The binder covers a surface of a DUF1318 domain-containing protein from Candidatus Omnitrophica bacterium ADurb.Bin292, formed by a loop and neighbouring helices in which hydrophobic side chains lie among charged ones. The binder is a 68-residue minibinder that meets this surface mainly through its third helix, with help from its first. All structures and effects on binding are computed predictions rather than measurements.

Target sequence: MKRFVMFMTALFTFLTLAYPAAFAGKYDLKSITPEVNRALKGRQARYAQLQDMKRSGLVGENNKGFTASLKGDPAAETIVAAENRDRRVIYQALVDQNSLGPSGMMDVQRVFAEVQREKAAPGEKIQGPSGSWETK

Starting binder: FEEILHYVTENTEEPEPPEELAKKVLKRAKELGIEISEAVIDEIIEIVMGILLLRKMHEEREKKGGKQ

Co-folded model of the target and the binder:
């Protein structure tokens, strides 16, 4: 009973919003699983520390969508490891939930590297697509 | 989190600058009567931007493969 009602509701709603949602806009973070939620929460909890370390040049954004410890600071290395573990969970969820295939992780990583470069505040360290480190 | 993420994603057809997305996120949070932190706002914006760029990349590959 619940399974049939849930499927019928989802299919009906999906069909009534048909063309663009069904074909062009399917990629999404479709489910916030417990693992994804835990990763999101971890990133939220360290946000302020990470921003401080980016402002000071201890941490930068590499061209694969991950943080990098730039000056060997032990606290920065700990933060970078935790952040990248959580980012990987989110990236993998996008790959899995959207069936992006064997090259999907590379596509996701490249896209999120570009997002981080666009979002970076002036003075932060970012790695361009060529692999060159630059100051925004 | 999930409600605002999906709302902003569905109401943004093309990639937008972070500041424009922030306005949409805050507007939706206000409509729902909830407070969200800067960390949550930033995380939603990042994910929306990533999703929209992934969609654009896919669309361009479809044009190459499905042109006609």
């Amino acid at each position: 009973m619940k399974r049939f009602v849930m499927f019928m509701t989802a299919l009906f709603t999906f069909l009534t919003l048909a063309y663009p949602a069904a074909f062009a806009g399917k990629y999404d973070l479709k489910s916030i699983t417990p693992e994804v939620n835990r990763a999101l929460k971890g990133r939220q909890a360290r946000y302020a520390q990470l921003q401080d370390m980016k402002r000071s040049g201890l941490v930068g954004e590499n061209n694969k969508g991950f943080t990098a410890s730039l000056k060997g600071d032990p606290a920065a290395e700990t933060i970078v490891a935790a952040e990248n573990r959580d980012r990987r969970v989110i990236y993998q969820a996008l790959v899995d939930q959207n069936s992006l295939g064997p090259s999907g992780m590379m596509d996701v990583q490249r896209v999120f590297a570009e997002v981080q470069r666009e979002k970076a505040a002036p003075g932060e360290k970012i790695q361009g697509p060529s692999g060159s480190w630059e100051t925004k | 989190f999930e409600e605002i993420l999906h709302y902003v994603t569905e109401n943004t057809e093309e990639p937008e600058p972070p500041e424009e997305l922030a306005k949409k996120v805050l507007k939706r949070a206000k409509e729902l009567g909830i407070e969200i932190s800067e960390a949550v706002i930033d995380e939603i914006i990042e994910i929306v931007m990533g999703i929209l760029l992934l969609r654009k990349m896919h669309e361009e590959r479809e044009k190459k493969g499905g042109k006609q």

Each round mutates the binder and compares it with the baseline, the best design so far.

## Round 1

Under E10I+V40I, the interface is predicted to become neither stronger nor weaker. Binder position 10, in helix 1, has no lasting target contact with either side chain. In helix 3, I40 rests against target Q44 as valine does, so the extra carbon appears to add little.

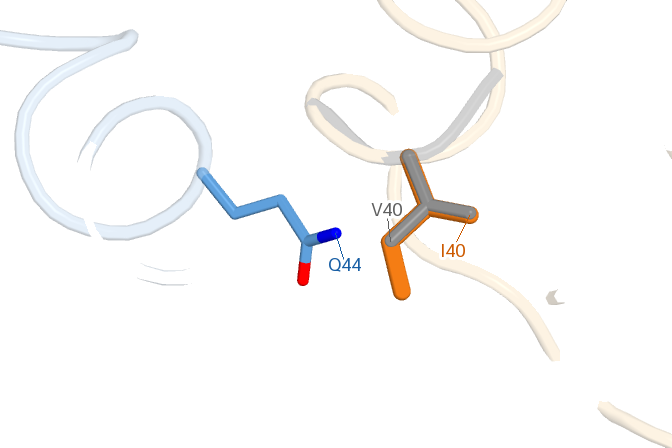
V40I beside target Q44, with the old side chain gray, the new one orange and target residues blue. Only one of the repeated predictions is pictured each time, with dashes for its possible hydrogen bonds; some don't hold up in repeat predictions, and the text doesn't count them.

## Round 2

By the model's reckoning, I36P+E59R binds more strongly and becomes the baseline. Neither loop position 36 nor helix 3 position 59 engages the target, before or after. Elsewhere, binder E43 gains a salt bridge with target R43, and binder P18 reaches target E118. The effect seems indirect and cannot be assigned to either mutation.

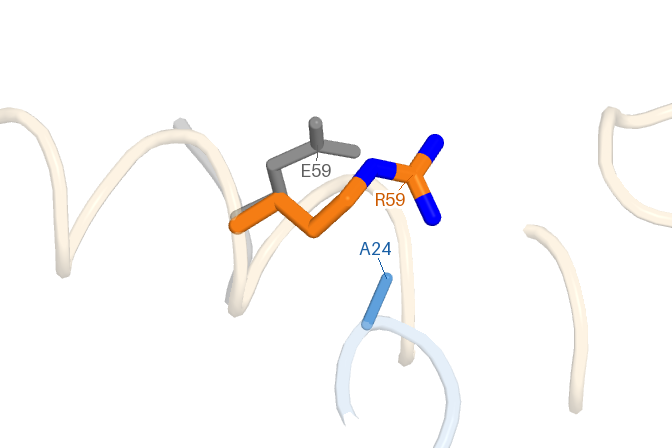
E59R with target A24.

## Round 3

Once R55L+R61G is introduced, predicted binding weakens. Binder R55 hydrogen-bonds to the backbone of target Y27, whereas leucine only lies against target K26 and Y27. G61 gives up a salt bridge with target D107, and glycine may also loosen helix 3. Either change could contribute.

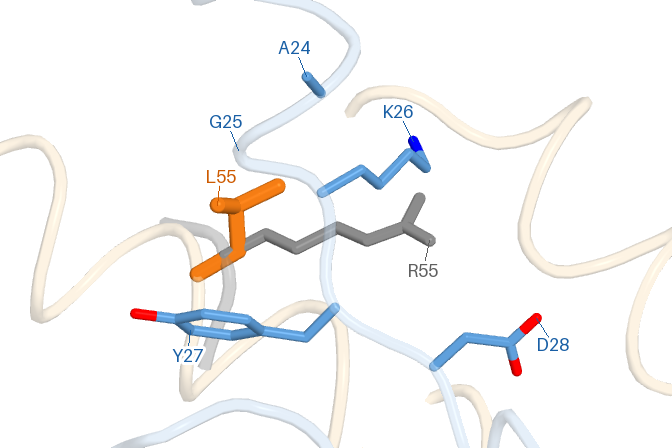
R55L with target A24, G25, K26, Y27 and D28.

## Round 4

Under I34E, the modelled interface becomes stronger, and the mutation joins the baseline. This binder loop position stays clear of the target with either residue, so contacts do not explain the gain.

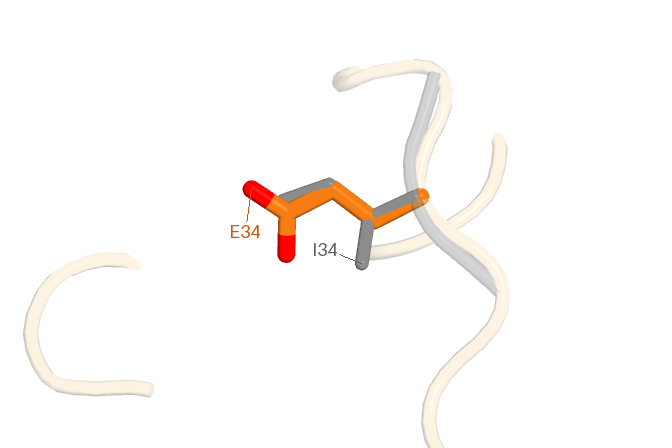
I34E, with no target residue near enough to draw.

## Round 5

The model rates F1Y+E16M+L54A a far weaker binder than the baseline. Binder Y1 keeps target L40 and adds I32, while loop position 16 remains out of contact. In helix 3, L54 nestles against target Y27, V108 and V111, but alanine reaches only Y27. Lost hydrophobic packing is the likeliest cause, although L54A is not tested alone.

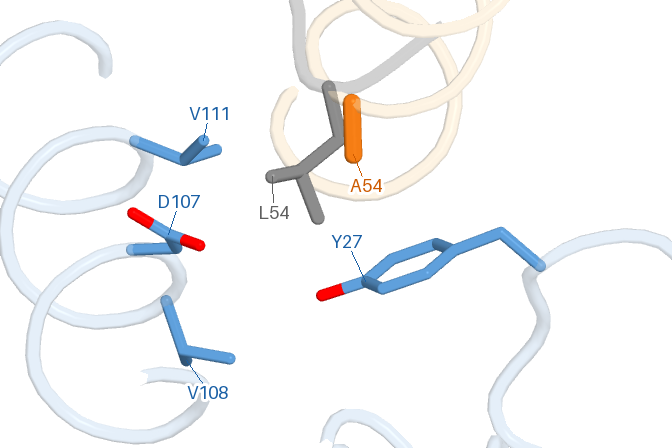
L54A with target Y27, D107, V108 and V111.

## Round 6

With V40T in place, predicted binding is neither tighter nor weaker. The threonine hydroxyl replaces simple packing against target Q44 with a hydrogen bond, apparently an even trade. The baseline keeps valine.

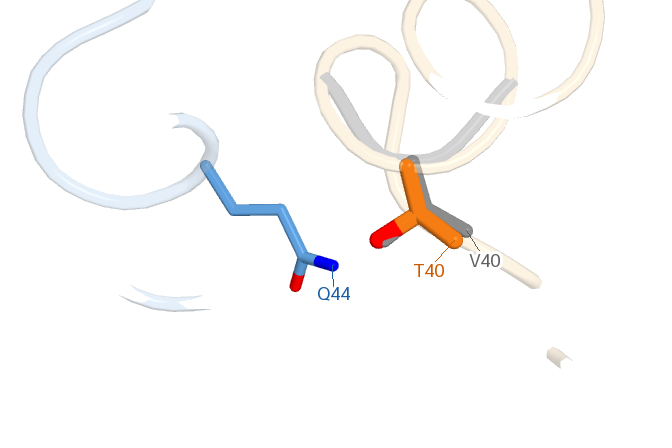
V40T with target Q44.

## Round 7

Under E38Q+M49R, the interface is predicted to become far weaker. Binder E38 hydrogen-bonds to target Y47 and lies against it, whereas glutamine only grazes it. Binder M49 spans target V115, E118 and K119; arginine forms a salt bridge with E118 but loses K119. A flexible, uncharged side chain may suit this mixed patch better, though the two mutations cannot be separated.

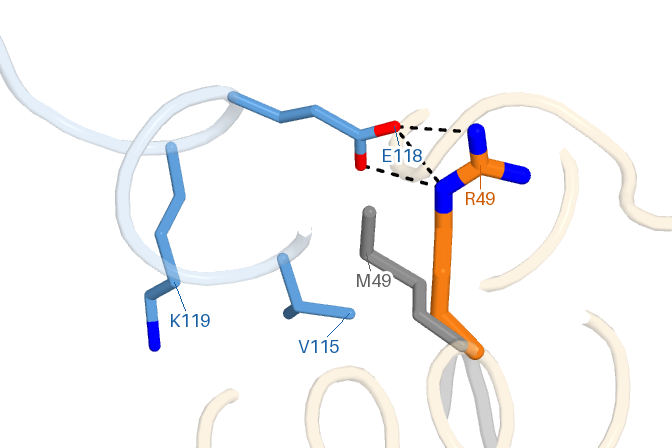
M49R with target V115, E118 and K119.

## Round 8

By the model's reckoning, A39V+E43T is a weaker binder than the baseline. Binder V39 keeps alanine's contacts with target Q44 and Y47, although its neighbour E38 loses Y47. Binder E43 touches target L40, pairs with R43 and hydrogen-bonds to Q44, while the short, neutral threonine merely brushes L40 and Q44. Lost reach and charge plausibly matter, as may crowding by valine.

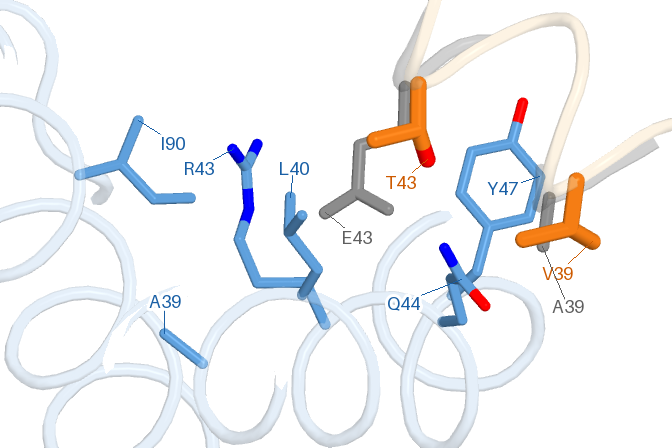
E43T and A39V with target A39, L40, R43, Q44, Y47 and I90.

## Round 9

Once E2Y is introduced, computed binding stays about level. Both side chains lean on target I32 from helix 1, so the aromatic ring offers no evident advantage. Binder H6 and I47 lose their contacts with target L29 at no apparent net cost.

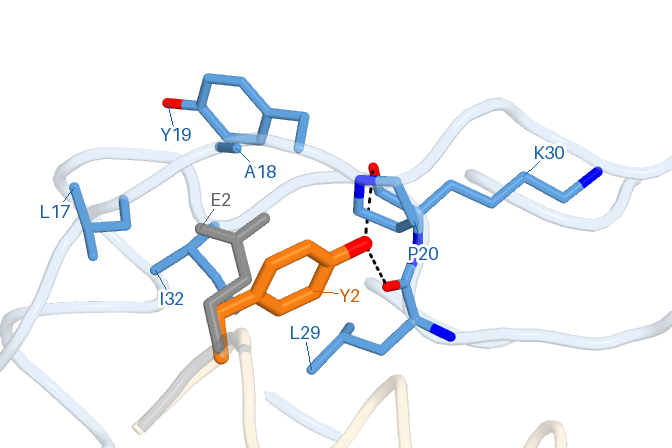
E2Y, the old binder overlaid on the new pose, with target L17, A18, Y19, P20, L29, K30 and I32.

## Round 10

Under I51Y+L53I, the modelled interface becomes far weaker. Binder Y51 adds target Y27 to the existing D28 contact, while I53 keeps target V111 but loses E114. Binder L5 also slips off target L29, and the bridge from binder E43 to target R43 breaks. A bulky ring or a β-branched side chain may disturb how helix 3 sits.

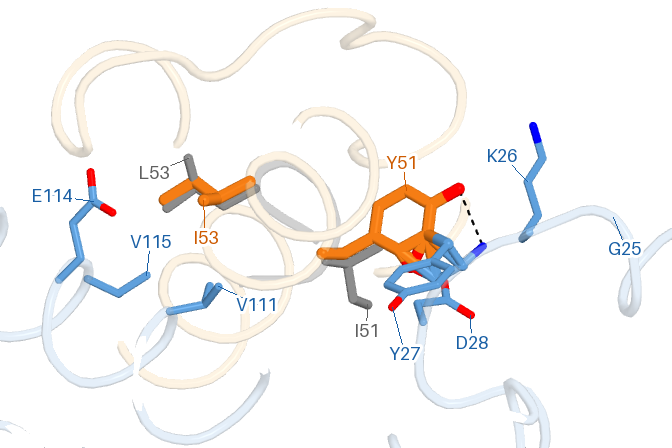
I51Y and L53I with target G25, K26, Y27, D28, V111, E114 and V115.

## Round 11

The model judges T9I+E43Q+G50A a weaker binder than the baseline. Binder position 9 only skims target D28 either way, and A50 gains contact with target F112. Binder Q43 hydrogen-bonds to target Q44 and the L40 backbone but forms no salt bridge with R43. Together with round 8, this suggests that the charge at position 43 matters, though neither round isolates it.

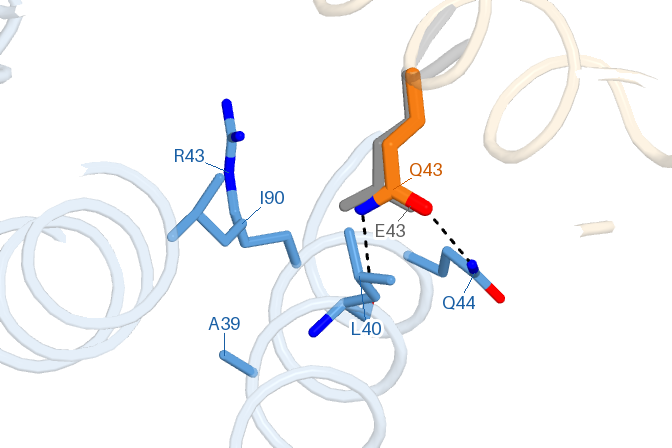
E43Q with target A39, L40, R43, Q44 and I90.

## Round 12

With H6F+E10K+E46L introduced, the binder is predicted to hold less tightly. Binder F6 cannot make histidine's hydrogen bond to the target L29 backbone, and K10 loses glutamate's salt bridge with target K26. Binder L46 still lies against target F112 and V115 but gives up salt bridges with R43 and K119 and a hydrogen bond to Q116. Packing alone seems a poor substitute for these polar links.

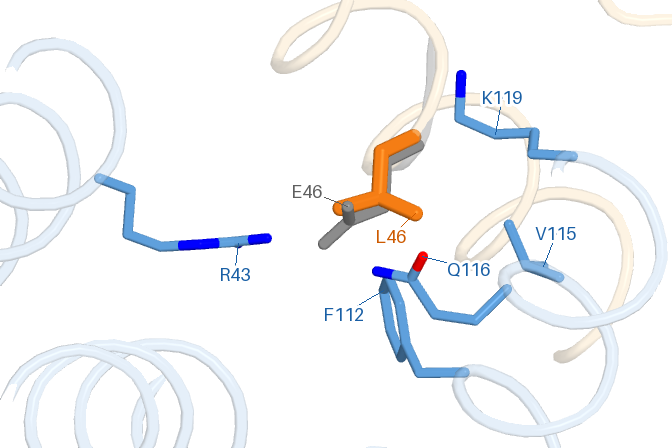
E46L with target R43, F112, V115, Q116 and K119.

## Round 13

Under H6R, the predicted interface is about as strong as before. Arginine keeps the hydrogen bond to the target L29 backbone, adds one to the K30 backbone and pairs with D28. Binder L5 loses target L29, which may offset these gains. The baseline keeps histidine.

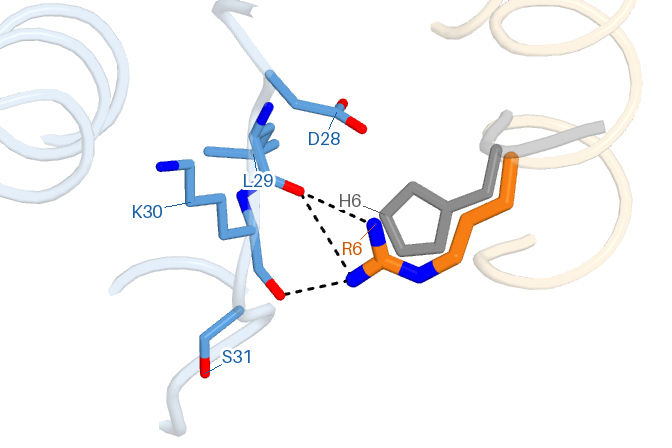
H6R with target D28, L29, K30 and S31.

## Round 14

By the model's reckoning, E2A+R61M binds about as well as the baseline. Binder A2 scarcely reaches target I32. M61 drops the salt bridge with target D107 but also escapes the like charge of R110, so the effects may cancel. This hints that the loss in round 3 comes from R55L or from glycine itself.

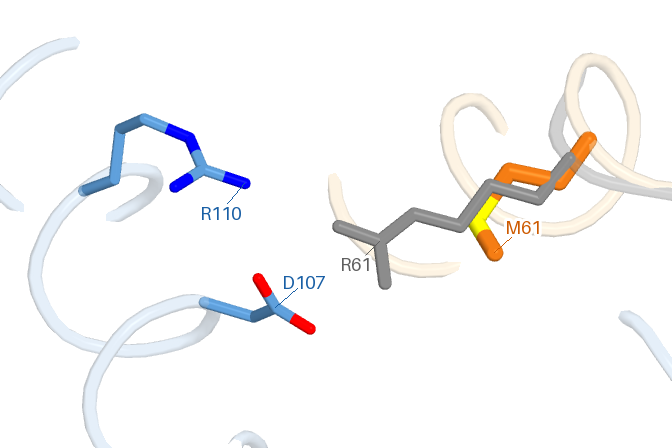
R61M with target D107 and R110.

## Round 15

Once E46Y+M49E+H58I is introduced, predicted binding becomes weaker. Binder Y46 hydrogen-bonds to target Y91 but loses the salt bridges with R43 and K119. Binder E49 brings a negative charge next to target E118, and I58 keeps contact with target Y27 without histidine's hydrogen bond. Any of these could contribute.

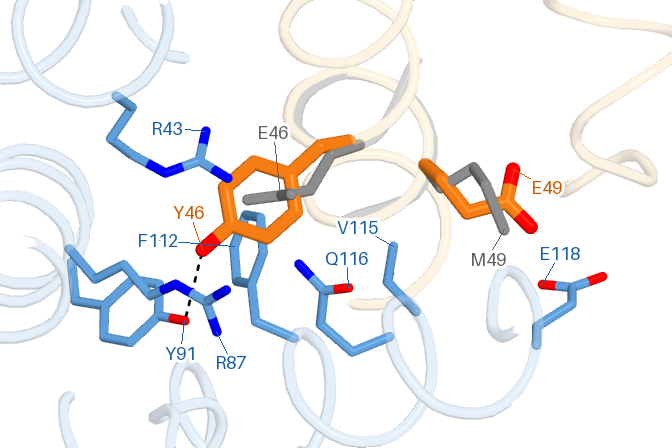
E46Y and M49E with target R43, R87, Y91, F112, V115, Q116 and E118.

## Round 16

Under Y7H+V40T+V48A, the interface is predicted to become stronger, and the variant becomes the baseline. Binder T40 again hydrogen-bonds to target Q44, while positions 7 and 48 make no lasting target contact before or after. Elsewhere, target D28 gains a hydrogen bond from binder T9 and a salt bridge with binder R55, and binder I51 reaches target L94. Since V40T alone changes little, the gain probably involves Y7H or V48A, perhaps through a shift in how the binder's helices settle together.

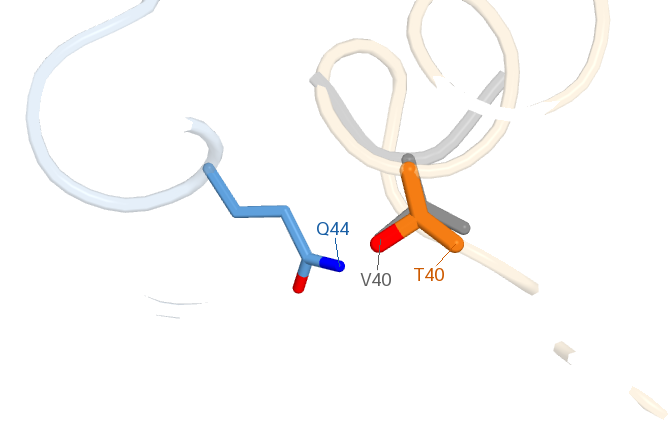
V40T with target Q44.

## What the target asks of a binder

The best design carries Y7H+I34E+I36P+V40T+V48A+E59R. It has a confidently modelled interface and is predicted to bind far better than the start.

Final binder: FEEILHHVTENTEEPEPPEELAKKVLKRAKELGEEPSEATIDEIIEIAMGILLLRKMHREREKKGGKQ

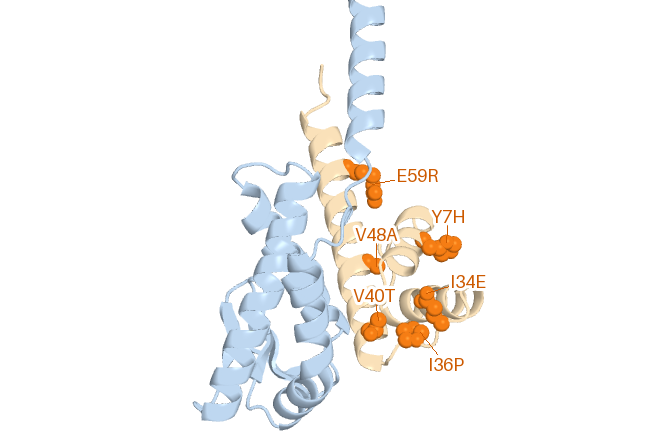
The final complex, with the target pale blue, the binder pale orange and side chains that differ from the start as orange spheres.

The predictions favor keeping the contact face of helix 3, although most of the evidence comes from combined mutations. Its hydrophobic part places binder M49, L53 and L54 over target V115, V111 and V108, with I51 alongside. Glutamates at binder positions 43 and 46 meet target R43, with E46 also reaching K119. Binder E38 hydrogen-bonds to target Y47, and binder R55 and H58 to target Y27. Binder position 6 accepts histidine or arginine, both hydrogen-bond donors to the target loop, while positions 2, 40 and 61 tolerate some variety.

The changes to avoid, as seen in variants predicted to bind less well, are neutralizing binder E43 or E46, charging position 49, shrinking L54, stripping the polar groups from positions 55 or 58, and putting a ring at 51 or β-branching at 53. Every predicted gain involves positions without lasting target contact, so the model favors preserving the interface side chains while varying the residues that support them.